Tuning an antibody Fv against a Flavihumibacter zinc-ribbon protein

The starting design is an antibody Fv that sits across strands and adjoining loops of its target, a DUF2116 family Zn-ribbon domain-containing protein from Flavihumibacter. All structures and binding changes described here are computational predictions, not experimental observations.

Target sequence: METDKRYCLWCNALLKGRIDKKFCDDSCRNAFNNRRTGDEYNQVRNINHALVRNRRILATTLASGEDSKKVSREILLEQGFQFKYFTQYLSNDPLGPLCFCYDYGYIPLPDEYYLVVRKK

Starting design: VH: QVQLVQSGAEVKKPGASVKVSCKASGYTFTRAYMHWVRQAPGQGLEWMGRIDLYDGDTKYAPRLQDRVTMTRDTSTSTVYMELSSLRSEDTAVYYCARELNVRGYTYGDGDYWGQGTTVTVSS VL: DVVMTQSPLSLPVTLGQPASISCKSSQSLLNSRGSNDLNWFQQRPGQSPRRLIYKASIRASGVPDRFSGSGSGTDFTLKISRVEAEDVGVYYCMQDLQLPYTFGQGTRLEIK

Modelled complex:
Amino acid sequence: METDKRYCLWCNALLKGRIDKKFCDDSCRNAFNNRRTGDEYNQVRNINHALVRNRRILATTLASGEDSKKVSREILLEQGFQFKYFTQYLSNDPLGPLCFCYDYGYIPLPDEYYLVVRKK
Amino acid sequence: QVQLVQSGAEVKKPGASVKVSCKASGYTFTRAYMHWVRQAPGQGLEWMGRIDLYDGDTKYAPRLQDRVTMTRDTSTSTVYMELSSLRSEDTAVYYCARELNVRGYTYGDGDYWGQGTTVTVSS
Amino acid sequence: DVVMTQSPLSLPVTLGQPASISCKSSQSLLNSRGSNDLNWFQQRPGQSPRRLIYKASIRASGVPDRFSGSGSGTDFTLKISRVEAEDVGVYYCMQDLQLPYTFGQGTRLEIK
Repeated sequence: METDKRYCLWCNALLKGRIDKKFCDDSCRNAFNNRRTGDEYNQVRNINHALVRNRRILATTLASGEDSKKVSREILLEQGFQFKYFTQYLSNDPLGPLCFCYDYGYIPLPDEYYLVVRKK
Repeated sequence: QVQLVQSGAEVKKPGASVKVSCKASGYTFTRAYMHWVRQAPGQGLEWMGRIDLYDGDTKYAPRLQDRVTMTRDTSTSTVYMELSSLRSEDTAVYYCARELNVRGYTYGDGDYWGQGTTVTVSS
Repeated sequence: DVVMTQSPLSLPVTLGQPASISCKSSQSLLNSRGSNDLNWFQQRPGQSPRRLIYKASIRASGVPDRFSGSGSGTDFTLKISRVEAEDVGVYYCMQDLQLPYTFGQGTRLEIK
């Protein structure tokens, strides 16, 4: 029965020996661990890229010299804005928090709009 | 969806007081300044003052500072403007106007105005 | 107080023709962020005012693109590229740089 078989977590080869064995050898264990380390670094890099992208979108929204500007949620999403990534979170406002991506912020408004601002 | 509905017309004698209400709907009430602007017959617009609906902080035009009081009632989403010691010169249409304000962040787009309240001061 | 002076005070215009309104302030309206805190309002007969332009040149939502604002510092202009019948009313400039906020005297736009 397949429930009695155990497979290497890296190469999927059938394991023999102790029931707690997870890898064929040290080579497979090292490969598995190296990939996990790389995946963690990629996650941090991807979050950093999202924060930089968010800041650029907000800054571009105000590029005409405006102190603040009303913009729809849809327009921000079309530019690739990711609302869950910010560097600072303020307020327990019923419409949602005032969030900043570094020196630029976005404040929720009714009807799926946001007020984009420069940090004071 | 945001609406500002003001109380009805008032006729007053000189020396009396008037209290005009402005009821907001369709938006988070405390995330705003409420401004009051008046317009005498055939005349231009005069800014009277504003109240921060979050904390009740007020700023009044210096010419009216001794006679005007602005208050708010967050439980009814209503703002009040009271003008005392009325004179014939106070005959005007009184408007409330909402300006978004979240922690001092404001913008000029998205203002909403009440329909106006006529106050007539005559002997 | 910042004094706002409009010209002309009365502006008769033929339908379809352009219109231009000047507003001058007694002090610069340039704020510390490089924007001009100058607004234009329209008041149609029997109606509440509505904002047309803010920050001197930015149209408010729902305002037709035939309206445009320009200027900086102390000299500002509202232009209507082609006047329509619905544009009849009084136009006010207003500064919101410093308290008390102050309006111009108004310019009455009428169709000839």

Residues are numbered sequentially along each chain, not by an antibody scheme. Heavy-chain CDR-H3 covers a hydrophobic patch that includes target Ile107, Leu109, Leu115 and Val117, while CDR-H1 meets the loop around target Asp93. Light-chain CDR-L1 and CDR-L2 gather around the acidic loop carrying target Glu66 and Asp67. This design is the first to serve as the current lead.

In round 1, what do heavy-chain Y107L and light-chain K55R do? The tyrosine rests against target Lys70, Leu109 and Leu115, and the lysine forms a salt bridge with target Asp67.

Result: The variant underperforms the current lead in silico and is dropped. Its pose is too uncertain to show new contacts. Leucine may cover less surface than the ring, or arginine may fit poorly despite keeping the charge.

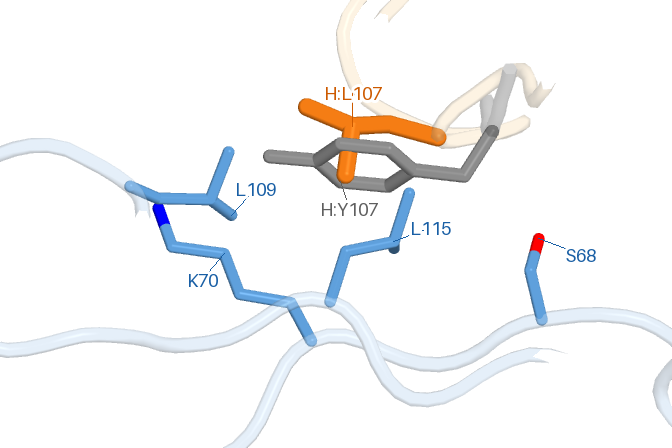
Heavy-chain Y107L near target Lys70, Leu109 and Leu115, with the old side chain gray, the new one orange and target residues blue. The close-ups each come from a single predicted structure, whose polar contacts are dashed; the description keeps to bonds found in a majority of the models.

How do heavy-chain R31N and L100F fare in round 2? The arginine pairs with target Asp93, touches Leu95 and hydrogen-bonds to the Pro108 backbone, while the leucine contacts target Leu109.

Result: Predicted binding is improved, and both changes enter the current lead. Heavy-chain Asn31 only grazes target Asn92 and Leu95, but the phenylalanine reaches target Leu115 as well as Leu109, and heavy-chain Val102 gains contact with target Asn92. The added packing may offset the lost salt bridge, though neither change can be credited alone.

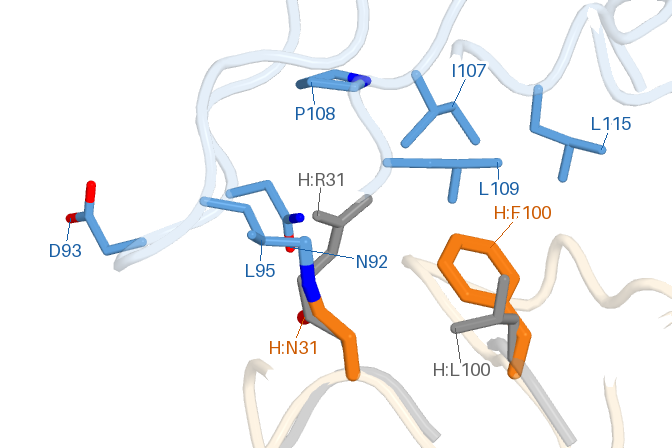
Heavy-chain R31N and L100F with target Asn92, Asp93, Leu95, Leu109 and Leu115.

What comes of heavy-chain Y54I and R103G in round 3? The CDR-H2 tyrosine brushes target Asp93, and the CDR-H3 arginine lies against target Leu90 and hydrogen-bonds to the Ser91 backbone.

Result: The variant is predicted to bind far more weakly and is discarded. No reliable pose emerges. Glycine removes the arginine side chain and may also leave CDR-H3 too flexible.

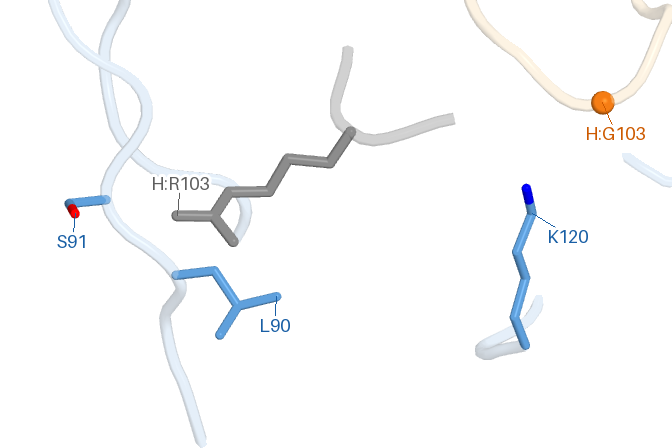
Heavy-chain R103G, overlaid on the earlier pose, with target Leu90, Ser91 and Lys120.

Round 4 combines heavy-chain Y105R and light-chain Y54H, with what effect? Heavy-chain Tyr105 nestles among target Leu98, Phe100, Ile107, Val117 and Lys120, hydrogen-bonding to that lysine's backbone. Light-chain Tyr54, in the framework, has no lasting target contact.

Result: The pair is far inferior by the score, so the current lead stays. The variant cannot be placed with confidence. A plausible cause is the cost of putting a charge into a largely hydrophobic site.

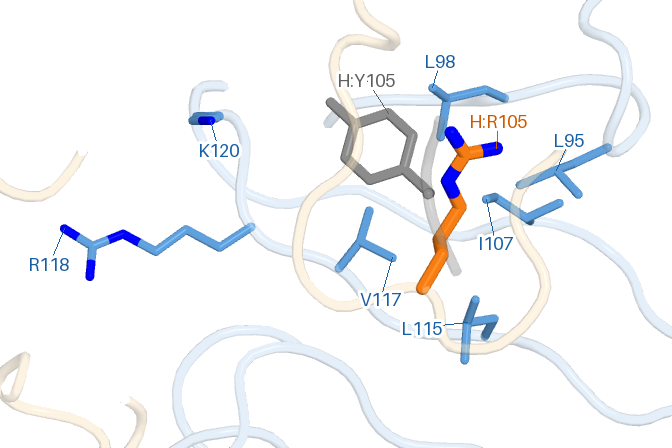
Heavy-chain Y105R among target Leu98, Ile107, Val117 and Lys120.

What happens with light-chain R33S and Y54R in round 5? The CDR-L1 arginine forms a salt bridge with target Asp67 and lies against the like-charged target Arg118. The framework tyrosine does not steadily touch the target.

Result: Predicted binding is sharply reduced, and neither change is kept. There is no dependable structure to inspect, but losing the salt bridge may cost more than easing the repulsion saves.

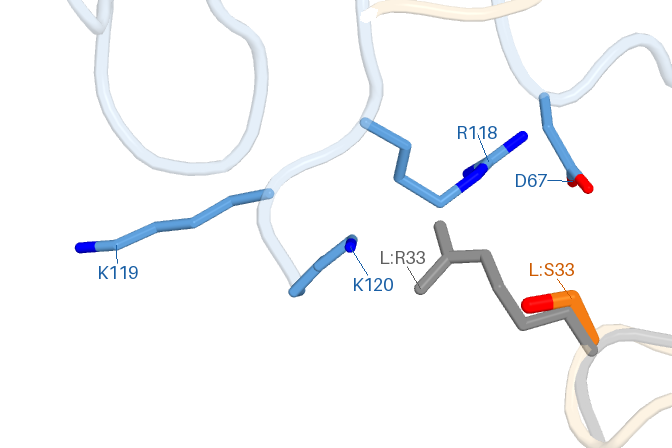
Light-chain R33S, overlaid on the earlier pose, with target Asp67 and Arg118.

How does the design respond to heavy-chain Y107I and light-chain R33N in round 6? In the current lead, the tyrosine contacts target Leu115, and the arginine pairs with target Asp67 beside Arg118.

Result: It underperforms by a wide margin in silico, and the changes are set aside. The new contacts are unresolved. Isoleucine lacks the flat ring and asparagine the positive charge, so both chains may lose a foothold.

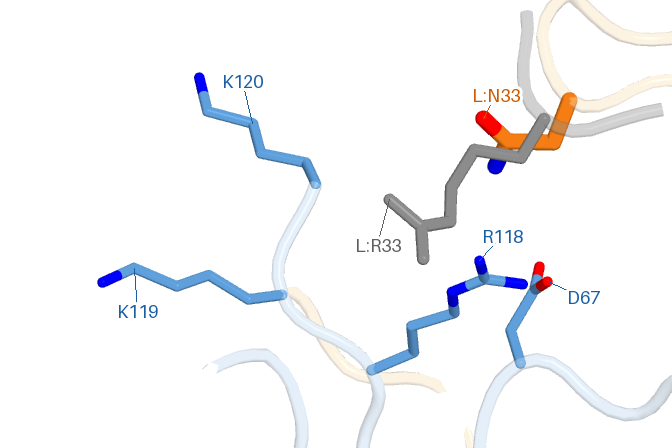
Light-chain R33N near target Asp67, Arg118, Lys119 and Lys120.

What do heavy-chain Y54K and G108H bring in round 7? The tyrosine only skims target Asp93, and the CDR-H3 glycine has no regular partner on the target.

Result: This variant is predicted to bind more tightly and becomes the current lead. The lysine lightly touches target Asn92 and Asp93, while the histidine makes no persistent contact. Attraction between lysine and aspartate may help, but such faint contacts do not settle which change matters.

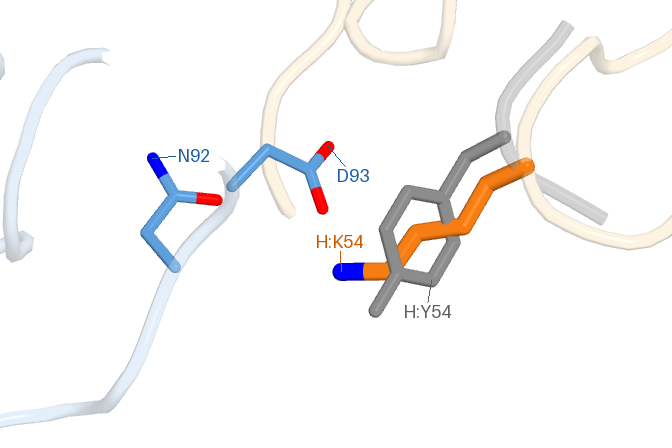
Heavy-chain Y54K beside target Asn92 and Asp93.

In round 8, how do heavy-chain V102I and R103L compare? The valine sits against target Ile107, and the arginine touches target Leu90 and bonds to the Ser91 backbone.

Result: They are inferior by the score and are not carried forward. The isoleucine still meets target Ile107 and the leucine still meets target Leu90, but the hydrogen bond is gone. Hydrophobic contact alone may not replace that polar link.

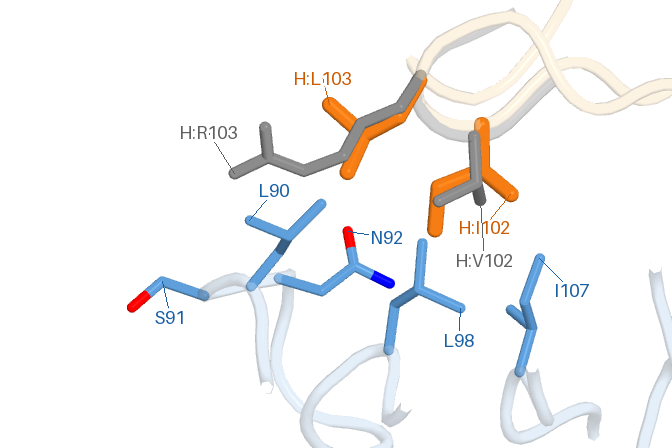
Heavy-chain V102I and R103L with target Leu90, Ser91 and Ile107.

What follows from heavy-chain E99Y and F100L in round 9? The glutamate has no consistent target contact, while the phenylalanine spans target Leu109 and Leu115.

Result: The pair is predicted to destabilize the complex greatly and is dropped. Without a trustworthy pose, contacts cannot explain this. A bulky tyrosine at the base of CDR-H3 might disturb the loop.

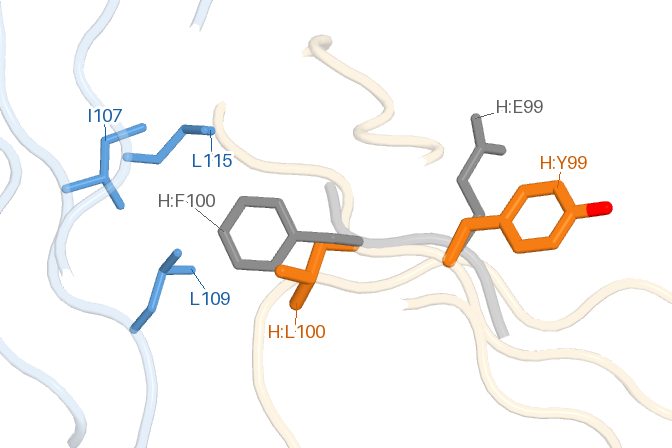
Heavy-chain E99Y and F100L, overlaid on the earlier pose, with target Ile107, Leu109 and Leu115.

What if heavy-chain F100L comes with light-chain N36Y, as in round 10? The phenylalanine touches target Leu109 and Leu115, and the CDR-L1 asparagine has no stable target contact.

Result: Predicted binding is reduced, leaving the current lead in place. The leucine just grazes target Leu109, and the tyrosine finds no steady partner. The variant seems to give up packing without gaining anything in return.

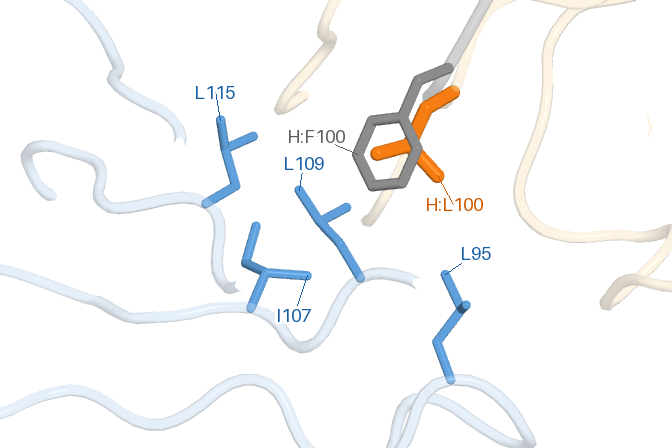
Heavy-chain F100L near target Leu95, Ile107, Leu109 and Leu115.

How do heavy-chain Y107W and light-chain R33K perform in round 11? Here the tyrosine lies against target Lys70, Leu109 and Leu115, and the arginine forms its salt bridge with target Asp67.

Result: The variant is predicted to bind more weakly and is not kept. Tryptophan retains the same neighbours, but lysine scarcely reaches target Asp67. The shorter side chain's lost salt bridge is a likely cause, although the larger ring may contribute.

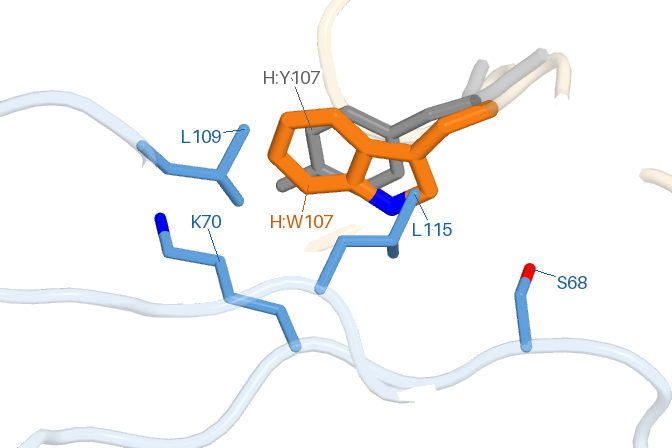
Heavy-chain Y107W with target Ser68, Lys70, Leu109 and Leu115.

What is the effect of heavy-chain F100L and R103N in round 12? The phenylalanine covers target Leu109 and Leu115, while the arginine engages target Leu90 and the Ser91 backbone.

Result: In silico, the variant greatly underperforms the current lead, which stands. Its placement is uncertain. Asparagine is polar but may be too short to stand in for arginine.

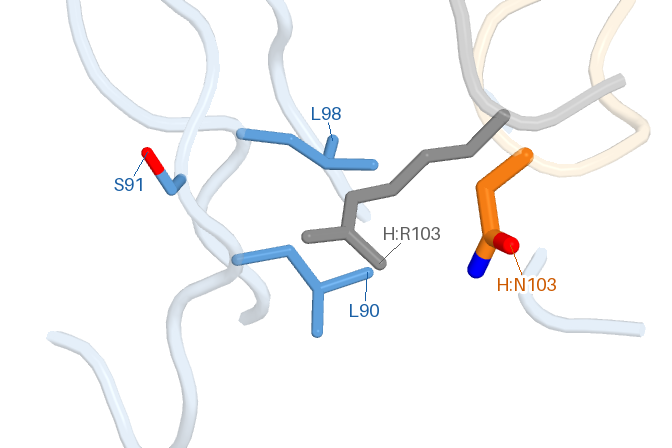
Heavy-chain R103N near target Leu90, Ser91 and Leu98.

And what about heavy-chain F100L with G104S in round 13? The phenylalanine contacts target Leu109 and Leu115, and the glycine's backbone hydrogen-bonds to target Lys120.

Result: Much weaker binding is predicted, and both changes are discarded. The model settles on no clear pose. Glycine may allow a backbone shape or close approach that serine hinders.

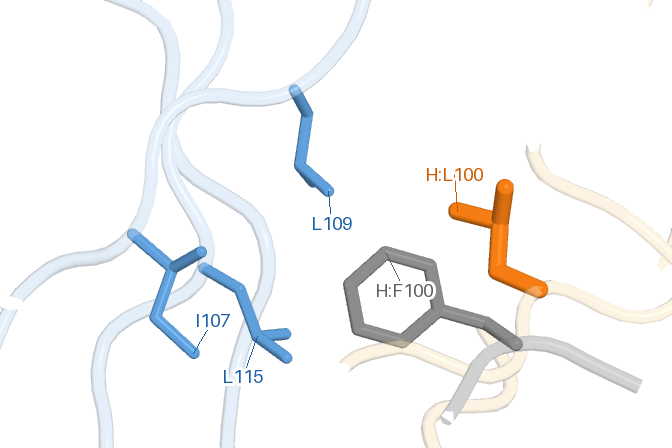
Heavy-chain F100L beside target Ile107, Leu109 and Leu115.

Where do heavy-chain R103Y and Y105D take the design in round 14? The arginine meets target Leu90 and Ser91, and the tyrosine fills the site lined by target Leu98, Phe100, Ile107, Val117 and Lys120.

Result: They are predicted to destabilize the complex severely and are rejected. No contacts can be reliably assigned. Aspartate probably suits the hydrophobic site poorly, and the new tyrosine may not reproduce the arginine's hydrogen bond.

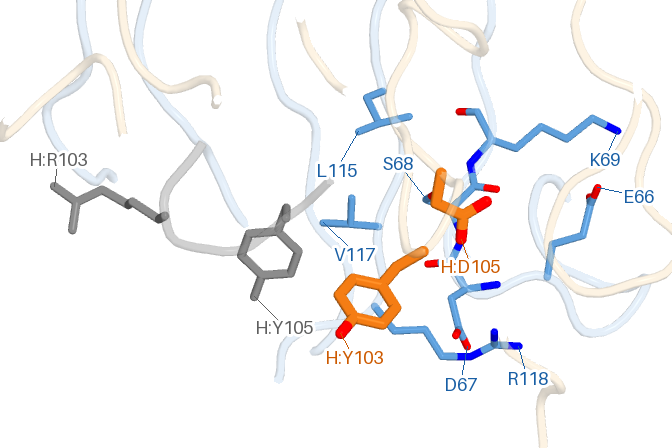
Heavy-chain R103Y and Y105D, overlaid on the earlier pose, with target Asp67, Ser68, Leu115 and Val117.

What do heavy-chain F100D and light-chain Y54D do in round 15? The phenylalanine rests on target Leu109 and Leu115, and the framework tyrosine has no lasting target contact.

Result: The variant outperforms the current lead in silico and replaces it. Neither aspartate steadily touches the target, but other contacts shift. Heavy-chain Lys54 gains a salt bridge with target Asp93, heavy-chain Val102 reaches target Leu109, and heavy-chain Arg103 trades packing against target Leu90 for a hydrogen bond to its backbone. Heavy-chain Tyr105 loses its contact with target Leu98 and its hydrogen bond to Lys120. The benefit may therefore be indirect, through a resettling of the loops, and cannot be assigned to either change.

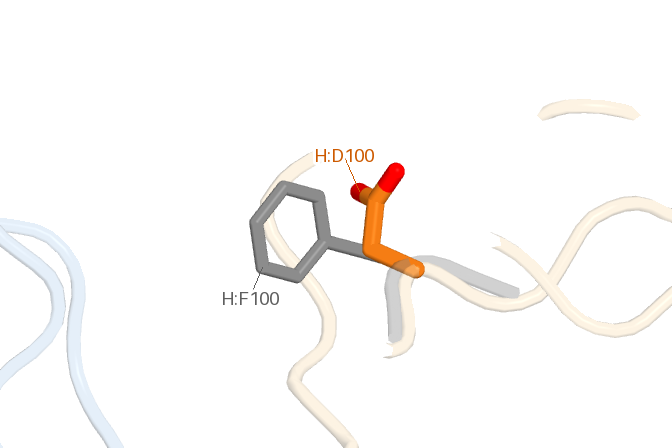
Heavy-chain F100D, with the old binder overlaid on the new pose and no target residue close enough to draw.

How do heavy-chain V102L and light-chain R33N fare in round 16? The valine touches target Ile107 and Leu109, and the arginine pairs with target Asp67 while lying against Arg118.

Result: Predicted binding is greatly reduced, and neither change is adopted. The pose is unresolved. Asparagine cannot form the salt bridge, and leucine may crowd the valine's site.

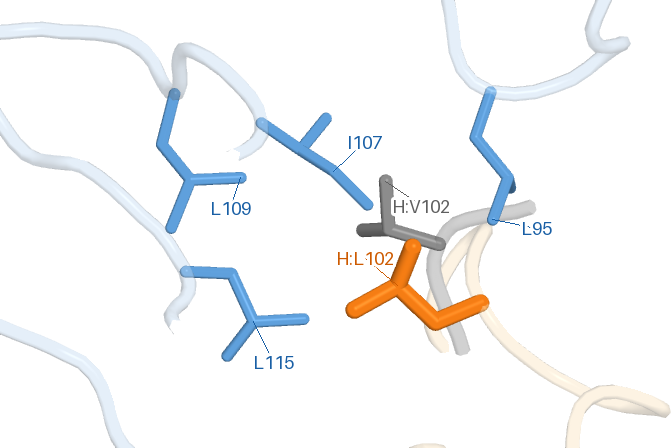
Heavy-chain V102L near target Leu95, Ile107, Leu109 and Leu115.

The best design overall comes from round 15 and carries heavy-chain R31N, Y54K, L100D and G108H with light-chain Y54D. It is far superior to the start by the score, and its interface is predicted with moderate confidence.

Final design: VH: QVQLVQSGAEVKKPGASVKVSCKASGYTFTNAYMHWVRQAPGQGLEWMGRIDLKDGDTKYAPRLQDRVTMTRDTSTSTVYMELSSLRSEDTAVYYCAREDNVRGYTYHDGDYWGQGTTVTVSS VL: DVVMTQSPLSLPVTLGQPASISCKSSQSLLNSRGSNDLNWFQQRPGQSPRRLIDKASIRASGVPDRFSGSGSGTDFTLKISRVEAEDVGVYYCMQDLQLPYTFGQGTRLEIK

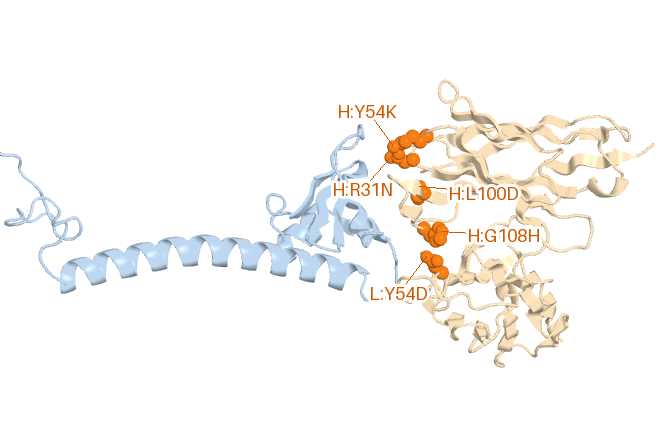
The whole final complex, with the target pale blue, the binder pale orange and side chains that differ from the start as orange spheres.

What does this target want from a binder? Because changes came in pairs, preferences at single positions are inferences. On the hydrophobic strands, the predictions favor aromatic heavy-chain Tyr105 against target Ile107 and Val117, heavy-chain Tyr107 against target Lys70 and Leu115, and compact heavy-chain Val102 against target Ile107 and Leu109. They also favor long, polar heavy-chain Arg103, which bonds to the target backbone at Leu90, Ser91 and Gly96, and heavy-chain Gly104, whose backbone bonds to target Lys120.

Around that core, the predictions favor complementary charges: light-chain Arg33 and Lys55 at target Asp67, heavy-chain Lys54 at target Asp93, and the unvaried heavy-chain Asp109 at target Lys70. Heavy-chain position 100 need not be hydrophobic, at least alongside light-chain Asp54, although every pair restoring leucine there underperforms in silico. The predictions argue against a charge at heavy-chain 105, an aliphatic residue at heavy-chain 107, extra bulk at heavy-chain 102 or 104, and replacing heavy-chain Arg103 or light-chain Arg33, even with lysine in the latter case.